Interviewer: The target is a Nudix hydrolase domain-containing protein from Actinomycetota: MPVPDFVRTLRERVGHDLLWLSGVTAIVLHQVDGVELLLLGRRADSGEWAAVSGILEPGEQPAVAAAREVFEETRVRVQVQALAAVISGEHPVRYPNGDVSQYLDLTFLCTPDLSADPDPFDSARVGDDESLEVRWFPIDALPAPLATSTQQRLARVRAFRADPAAGTLFVRP

The starting design is a 72-residue minibinder: GPRETFVFNFAFHDGDGELLRFTAEYELPADPSGRVSSRRDYRFLIALLKEVRKAKTVEEAQAIVREMAAAQ

This is the structural model for those sequences.
């Protein structure tokens, strides 16, 4: 995940201290031939397959950020269908350079915008240097290794879809 | 010829319940186009998934994976 300018500016003032940031995750699902596919990128830094995620920028709407990140990383254009979950991350992330961040996660359910791109299977490709590969996988046959965060967010989307009347998932007091 | 190894975590669900979960490894001839985003790899995985979901046990599912990959 590239470091946005505003984070860079904050780091100049607070060093490595914990930053509480808002992250967006896009769970992009596409139905083909009776099989539901999930869009994943293989992270250059870890070698793990993961759903597209990014840092929400100041003044940016979360759903707009989710769609932007998907396009930047995979060249797939999406419609954002629902906010599936809002969950605070329990644990900080420590980066190799010593930076510490912890995230509020906004997980979105997305589908390809077929009016903009009628064949997202063929158009999906590495859009920037954060991913080594971009690929669709059947949701029932996911690749290894799969990032733990992606497993968690997919589970949240599955729970959201199982009871849409309950609405966006959040932890209750 | 050269061969490429794939490892997938299969998990099938019925509503909120998990029916079958296992990890399978198989080999295919290397794709001449070079990228794992190939339509050939995808078509095989989709065909595999349609057959494997019929299995009632992990042993049966693994046998299907082995048989279908060997036919390639």
């Amino acid at each position: 995940m590239p470091v946005p300018d505003f984070v860079r500016t904050l780091r100049e003032r607070v060093g490595h201290d914990l930053l509480w940031l808002s992250g967006v995750t896009a769970i992009v699902l596409h139905q083909v031939d009776g099989v539901e596919l999930l869009l994943l990128g293989r992270r250059a830094d870890s070698g793990e397959w993961a759903a597209v995620s990014g840092i929400l920028e100041p003044g940016e709407q979360p759903a707009v950020a989710a769609a932007r990140e998907v396009f930047e990383e995979t060249r797939v254009r999406v419609q954002v269908q629902a906010l599936a979950a809002v969950i605070s991350g329990e644990h900080p992330v420590r980066y190799p350079n010593g930076d510490v961040s912890q995230y509020l996660d906004l997980t979105f359910l997305c589908t390809p915008d077929l009016s903009a791109d009628p064949d997202p299977f063929d158009s999906a490709r590495v859009g920037d240097d954060e991913s080594l590969e971009v690929r669709w996988f059947p949701i029932d046959a996911l690749p290894a290794p799969l990032a733990t965060s992606t497993q968690q967010r997919l589970a949240r989307v599955r729970a959201f879809r199982a009871d849409p009347a309950a609405g966006t998932l959040f932890v209750r007091p | 010829g050269p061969r490429e190894t794939f490892v997938f975590n299969f998990a099938f669900h019925d509503g909120d319940g998990e029916l079958l979960r296992f990890t399978a490894e198989y080999e295919l001839p290397a794709d001449p186009s070079g990228r794992v985003s190939s339509r050939r790899d995808y078509r095989f995985l989709i065909a595999l998934l349609k057959e494997v979901r019929k299995a009632k046990t992990v042993e049966e599912a693994q046998a299907i994976v082995r048989e279908m990959a060997a036919a390639q």

Where do they meet?

Designer: The binder's first strand forms backbone hydrogen bonds with target D140, L142 and A144. Its first helix lies against target V35, L37, F121 and P138, and a loop reaches target R135. None of these binders has been made or tested, so all structures and binding effects are predictions.

Interviewer: The first step is S to N at position 38, in the binder's helix, where serine only grazes target F121. Is predicted binding worse or better?

Designer: Neither; it is about the same. N38 meets target R135 and hydrogen-bonds to the W136 backbone, while binder F8 loses target A141. These changes may cancel, and the starting design remains the current lead.

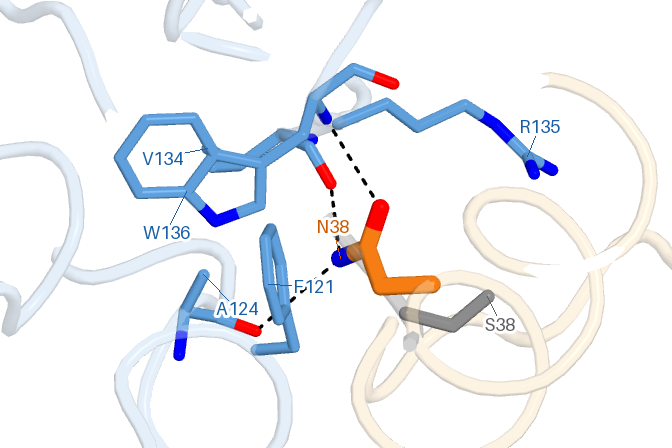
S to N at position 38 is shown near target F121, R135 and W136, with the old binder laid onto the new pose, the old side chain gray, the new orange and target residues blue. These views use one predicted model apiece and draw its polar contacts as dashes; the discussion ignores those that don't recur across predictions.

Interviewer: Binder F10, on the strand, rests against target A141. After F to S at position 10, does the binder attach better?

Designer: No, about as before in the prediction. Serine keeps that contact and hydrogen-bonds to the target's D140 backbone, but the pose shifts and binder N9 loses its bond to target L142. It looks like an even trade.

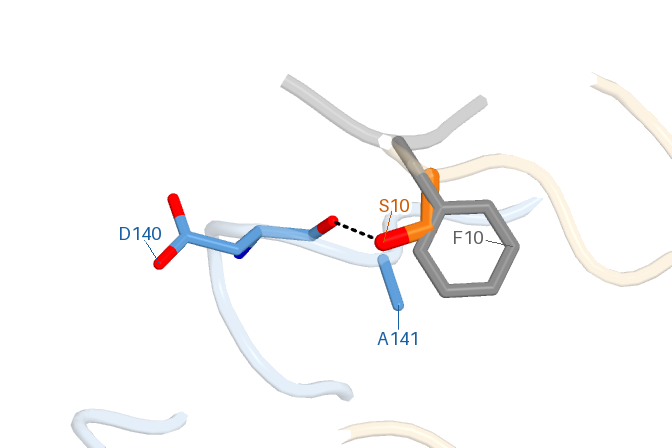
F to S at position 10 appears with target D140 and A141.

Interviewer: Further along the strand, F12 touches target D140. Does F to R at position 12 hold the target more firmly than the current lead?

Designer: No, less firmly by prediction. Arginine beside aspartate sounds attractive, but no reliable pose emerges, so contacts cannot explain the loss.

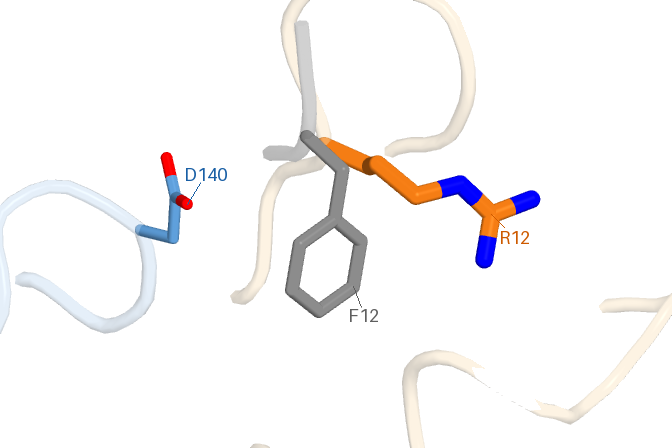
F to R at position 12 is drawn beside target D140.

Interviewer: In the binder's helix, R39 forms salt bridges with target D119 and D122 and touches F121. Does R to K at position 39 weaken binding?

Designer: No, predicted binding looks unaffected. Lysine keeps only the bridge to target D122, suggesting that the other contacts add little.

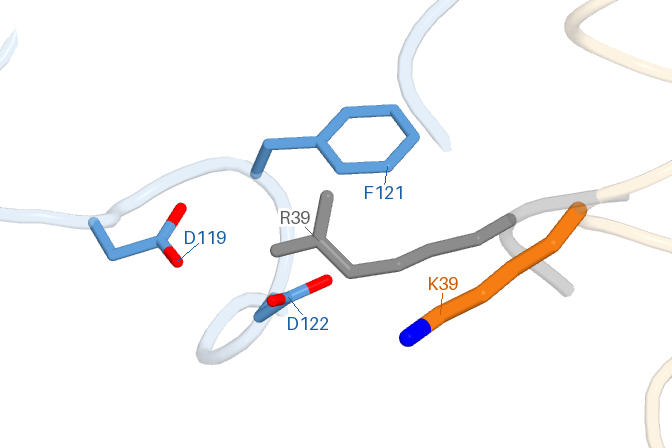
R to K at position 39 appears with target D119, F121 and D122.

Interviewer: The binder's loop residue R35 has no lasting contact with the target. Is binding worse or better with R to K at position 35?

Designer: Neither, as modelled. Lysine also finds no regular partner and keeps the charge, so the interface probably notices little.

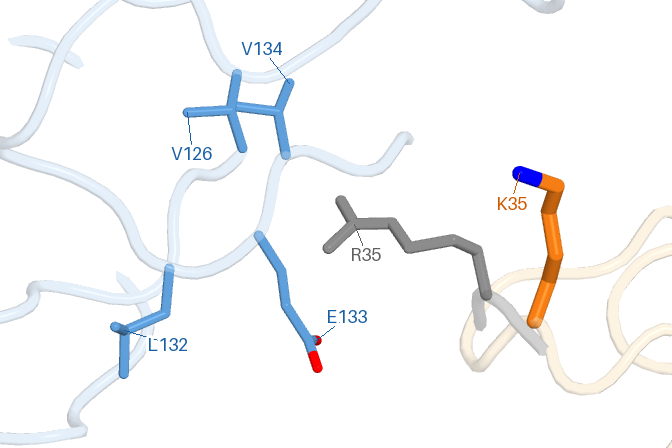
R to K at position 35 is shown with target L132, E133 and V134.

Interviewer: Its neighbour V36 leans on target R135. Does the binder attach better after V to T at position 36?

Designer: No, it is expected to attach about as before. T36 hydrogen-bonds to target R135 through its backbone, so the added hydroxyl apparently contributes little.

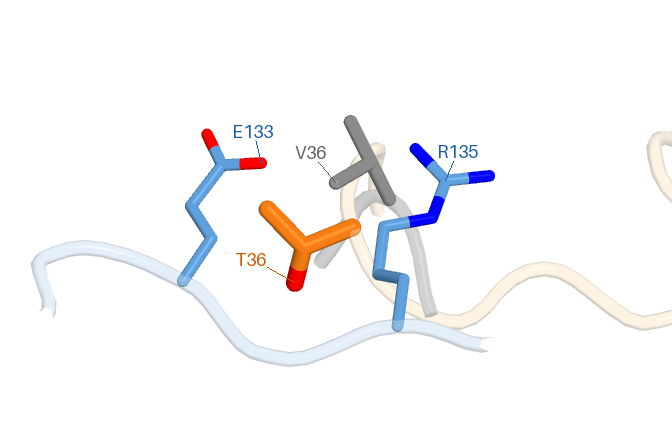
V to T at position 36 is drawn near target E133 and R135.

Interviewer: On the binder's strand, F8 lies against target F137, A141, L142 and P143. Does F to Q at position 8 leave the target more firmly bound?

Designer: Yes, far more firmly in the prediction, and this becomes the current lead. Glutamine still touches target F137, A141 and L142, and hydrogen-bonds to the A141 backbone. Its amide probably satisfies a polar group that a phenyl ring cannot. Changes elsewhere may also matter: binder F6 and D41 engage target R135, while binder R39 loses target F121 and D122.

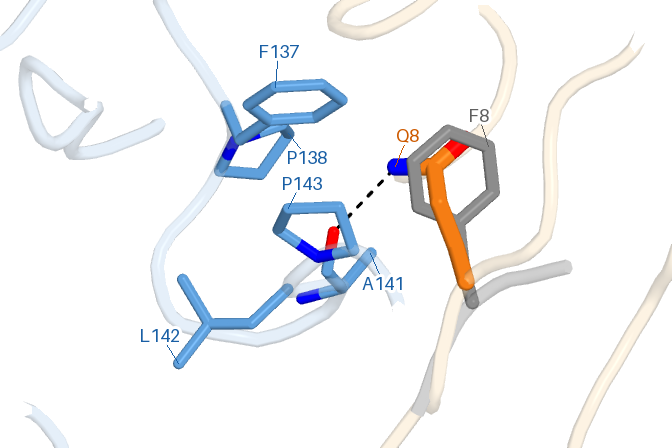
F to Q at position 8 appears among target F137, A141, L142 and P143.

Interviewer: Binder A11 shares a backbone hydrogen bond with target D140. Does A to P at position 11 weaken binding?

Designer: Yes, it is predicted to. Proline touches target D140, but the bond is gone. It has no backbone NH to donate, which likely spoils the strand pairing, and a new bond from binder R21 to that target backbone does not compensate.

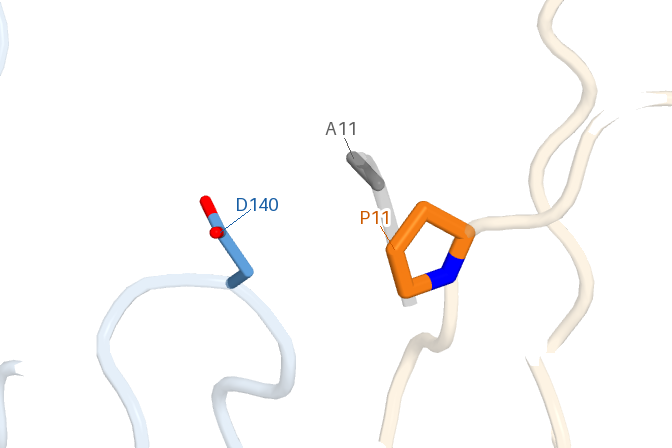
A to P at position 11 is shown beside target D140.

Interviewer: In the current lead, F10 still contacts target A141. Is binding worse or better with F to Q at position 10?

Designer: Far worse, as computed, with no dependable pose to inspect. The ring may help seat the strand, although serine was tolerated in the starting design.

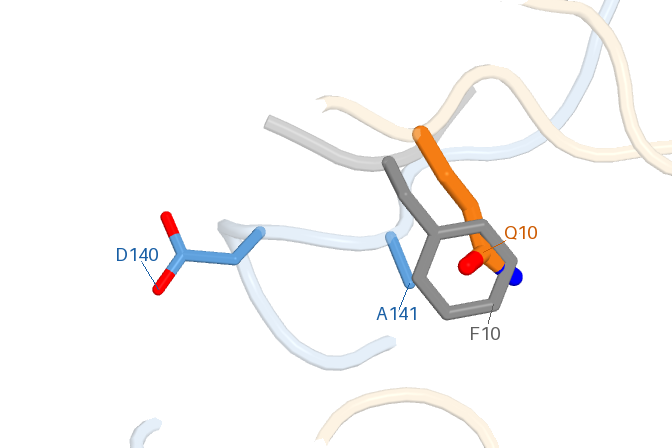
F to Q at position 10 is drawn with target D140 and A141.

Interviewer: Y42, on the binder's helix, touches target F121. After Y to L at position 42, does the binder attach better?

Designer: No, predicted attachment is about as before. Leucine reaches target L37, F121 and W136, but binder Q8 loses its hydrogen bond to target A141. Broader hydrophobic packing may be offset by losses along the strand.

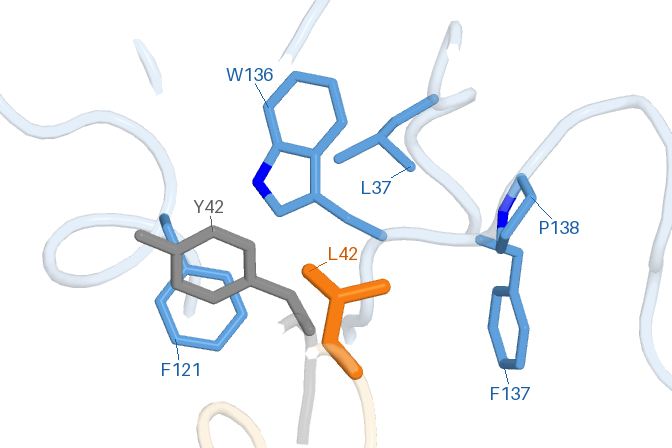
Y to L at position 42 appears near target L37, F121 and W136.

Interviewer: F to N at position 10 replaces the ring resting on target A141 with a short amide. Is the target held more firmly?

Designer: No, far less firmly by prediction. Asparagine still touches target A141, so the contacts alone do not explain the drop.

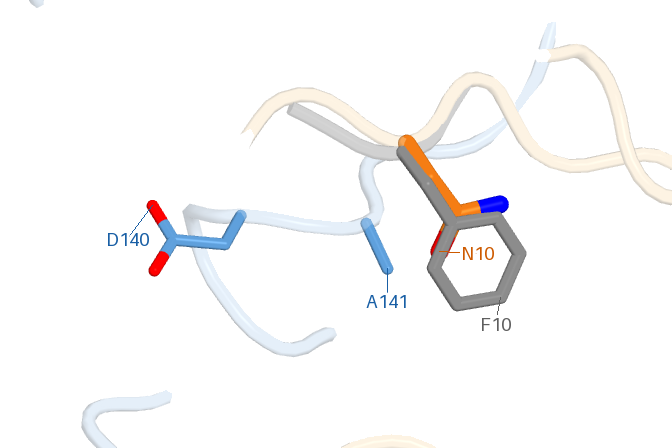
F to N at position 10 is shown with target D140 and A141.

Interviewer: F to R at position 10 swaps that same ring beside target A141 for a long, charged chain. Does it weaken binding?

Designer: Yes, the predicted loss is large, and the pose is uncertain. My inference is that this lead depends on hydrophobic bulk here. Serine may have escaped the penalty through its shifted pose, in a binder that still had F8.

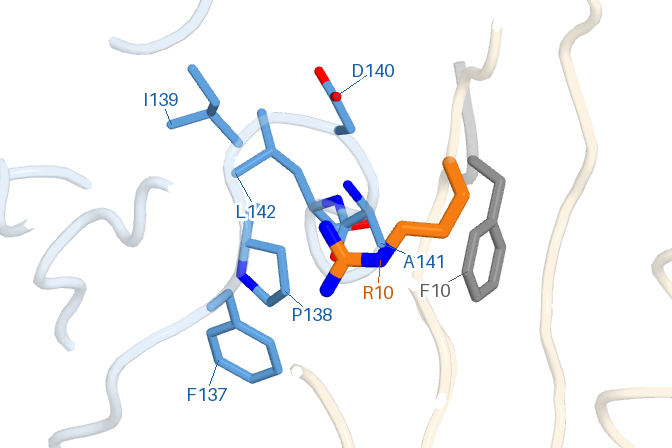
F to R at position 10 is laid onto the earlier design's pose, near target D140, A141 and L142.

Interviewer: Binder N9 pairs its backbone with that of target L142. Is binding worse or better with N to M at position 9?

Designer: Neither; the prediction is essentially unchanged. Methionine keeps the bond and adds packing against target L142, A144 and L146, apparently for little net benefit.

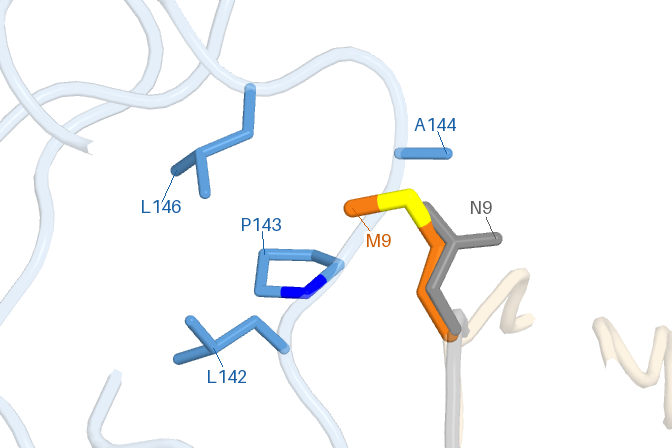
N to M at position 9 appears with target L142, A144 and L146.

Interviewer: D41, in the binder's helix, forms a salt bridge with target R135. Does the binder attach better after D to L at position 41?

Designer: Yes, far better as modelled, and the mutation joins Q8 in the current lead. Leucine lies against target R135 and F137, while binder R35 gains a salt bridge to target E133. Covering arginine's hydrocarbon stem and a nearby ring is plausibly worth more than a charge pair that competes with water.

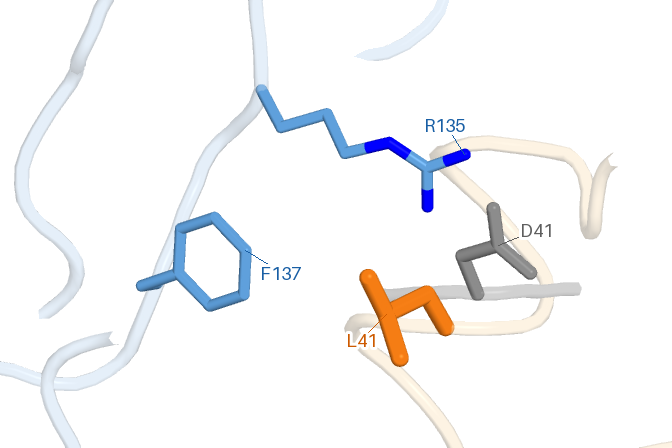
D to L at position 41 is drawn beside target R135 and F137.

Interviewer: Further along that helix, L49 contacts target P138, D140 and A141. Does L to K at position 49 leave the target more firmly bound?

Designer: No, far less firmly in the prediction. Lysine makes a salt bridge with target D140 but gives up the packing. The pose shifts, and binder V7 loses its backbone bond to target A144. A charge here seems to pull the strand out of alignment.

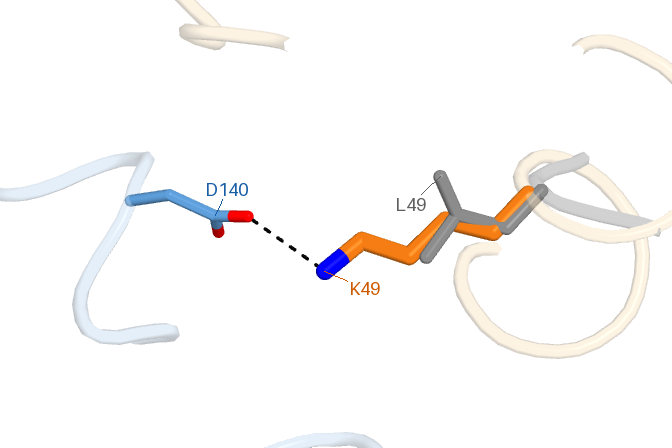
L to K at position 49 is shown near target D140, with the old binder laid onto the new pose.

Interviewer: Binder R53, also on the helix, has a salt bridge to target D140. Does R to K at position 53 weaken binding?

Designer: No, computed binding looks unaffected. Lysine preserves the bridge, so either positive side chain seems to serve.

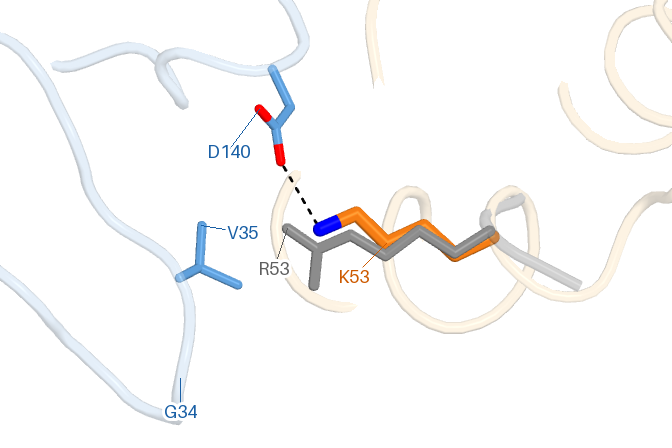
R to K at position 53 appears with target G34, V35 and D140.

Interviewer: Back on the strand, N9 has its backbone bond to target L142. Is binding worse or better with N to S at position 9?

Designer: Worse, by prediction. The bond survives, while binder Y42 replaces I46 against target V32. Since methionine was tolerated, serine may be too small, but the contacts offer no clear cause.

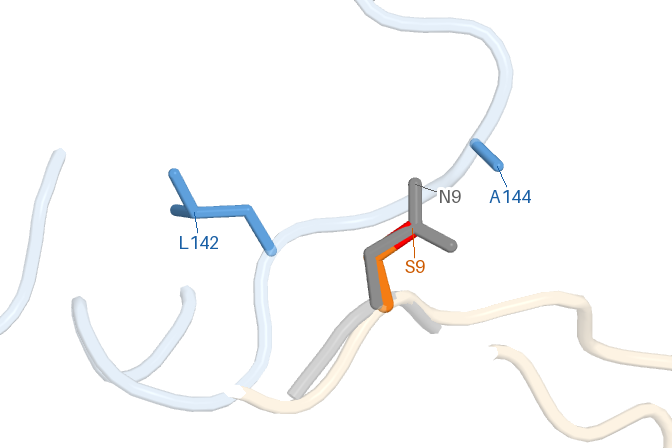
N to S at position 9 is drawn with target L142 and A144.

Interviewer: L to V at position 49 shortens the side chain touching target P138, D140 and A141. Does the binder attach better?

Designer: Yes, it is predicted to attach better, and this becomes the current lead. Valine sits against target V35 and P138. Binder K50 also gains target V35, though binder L41 loses target F137. A compact hydrophobic group probably lets the helix settle toward this nonpolar patch.

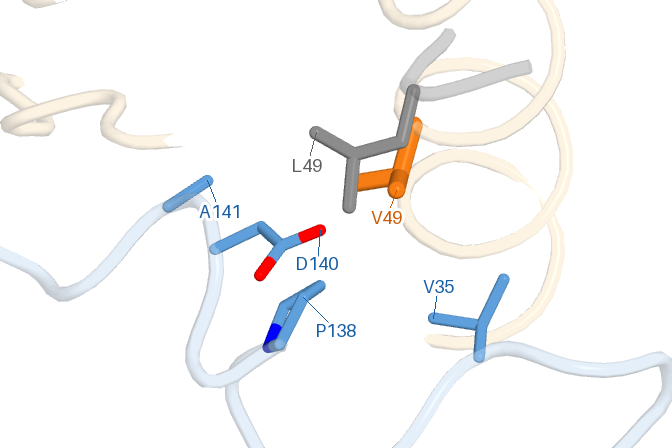
L to V at position 49 appears among target V35, P138, D140 and A141.

Interviewer: Which design ranks highest overall?

Designer: The one combining F to Q at position 8, D to L at position 41 and L to V at position 49. Its predicted binding is far better than the starting design's, and its interface is modelled with confidence.

Its sequence is: GPRETFVQNFAFHDGDGELLRFTAEYELPADPSGRVSSRRLYRFLIALVKEVRKAKTVEEAQAIVREMAAAQ

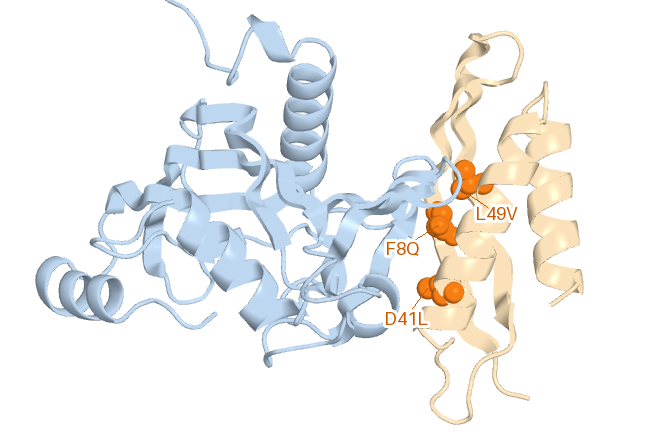
The whole final complex shows the target in pale blue and the binder in pale orange, with side chains that differ from the start as orange spheres.

Interviewer: What does this target want from a binder?

Designer: The predictions favor a strand whose backbone at positions 7, 9 and 11 pairs with target A144, L142 and D140. On that strand they favor glutamine at 8, which both packs and hydrogen-bonds, together with phenylalanine at 10. On the helix they favor leucine at 41 against target R135, and valine at 49 against target V35 and P138, with binder Y42, L45 and I46 completing the hydrophobic face. Binder positions 39 and 53 accept either arginine or lysine opposite the target's aspartates.

They disfavor proline at binder position 11, serine at 9, arginine at 12, and glutamine, asparagine or arginine at 10. At 41 and 49, avoid trading hydrophobic packing for a salt bridge: the charged residues tried there find partners, yet are predicted to bind far less well than leucine.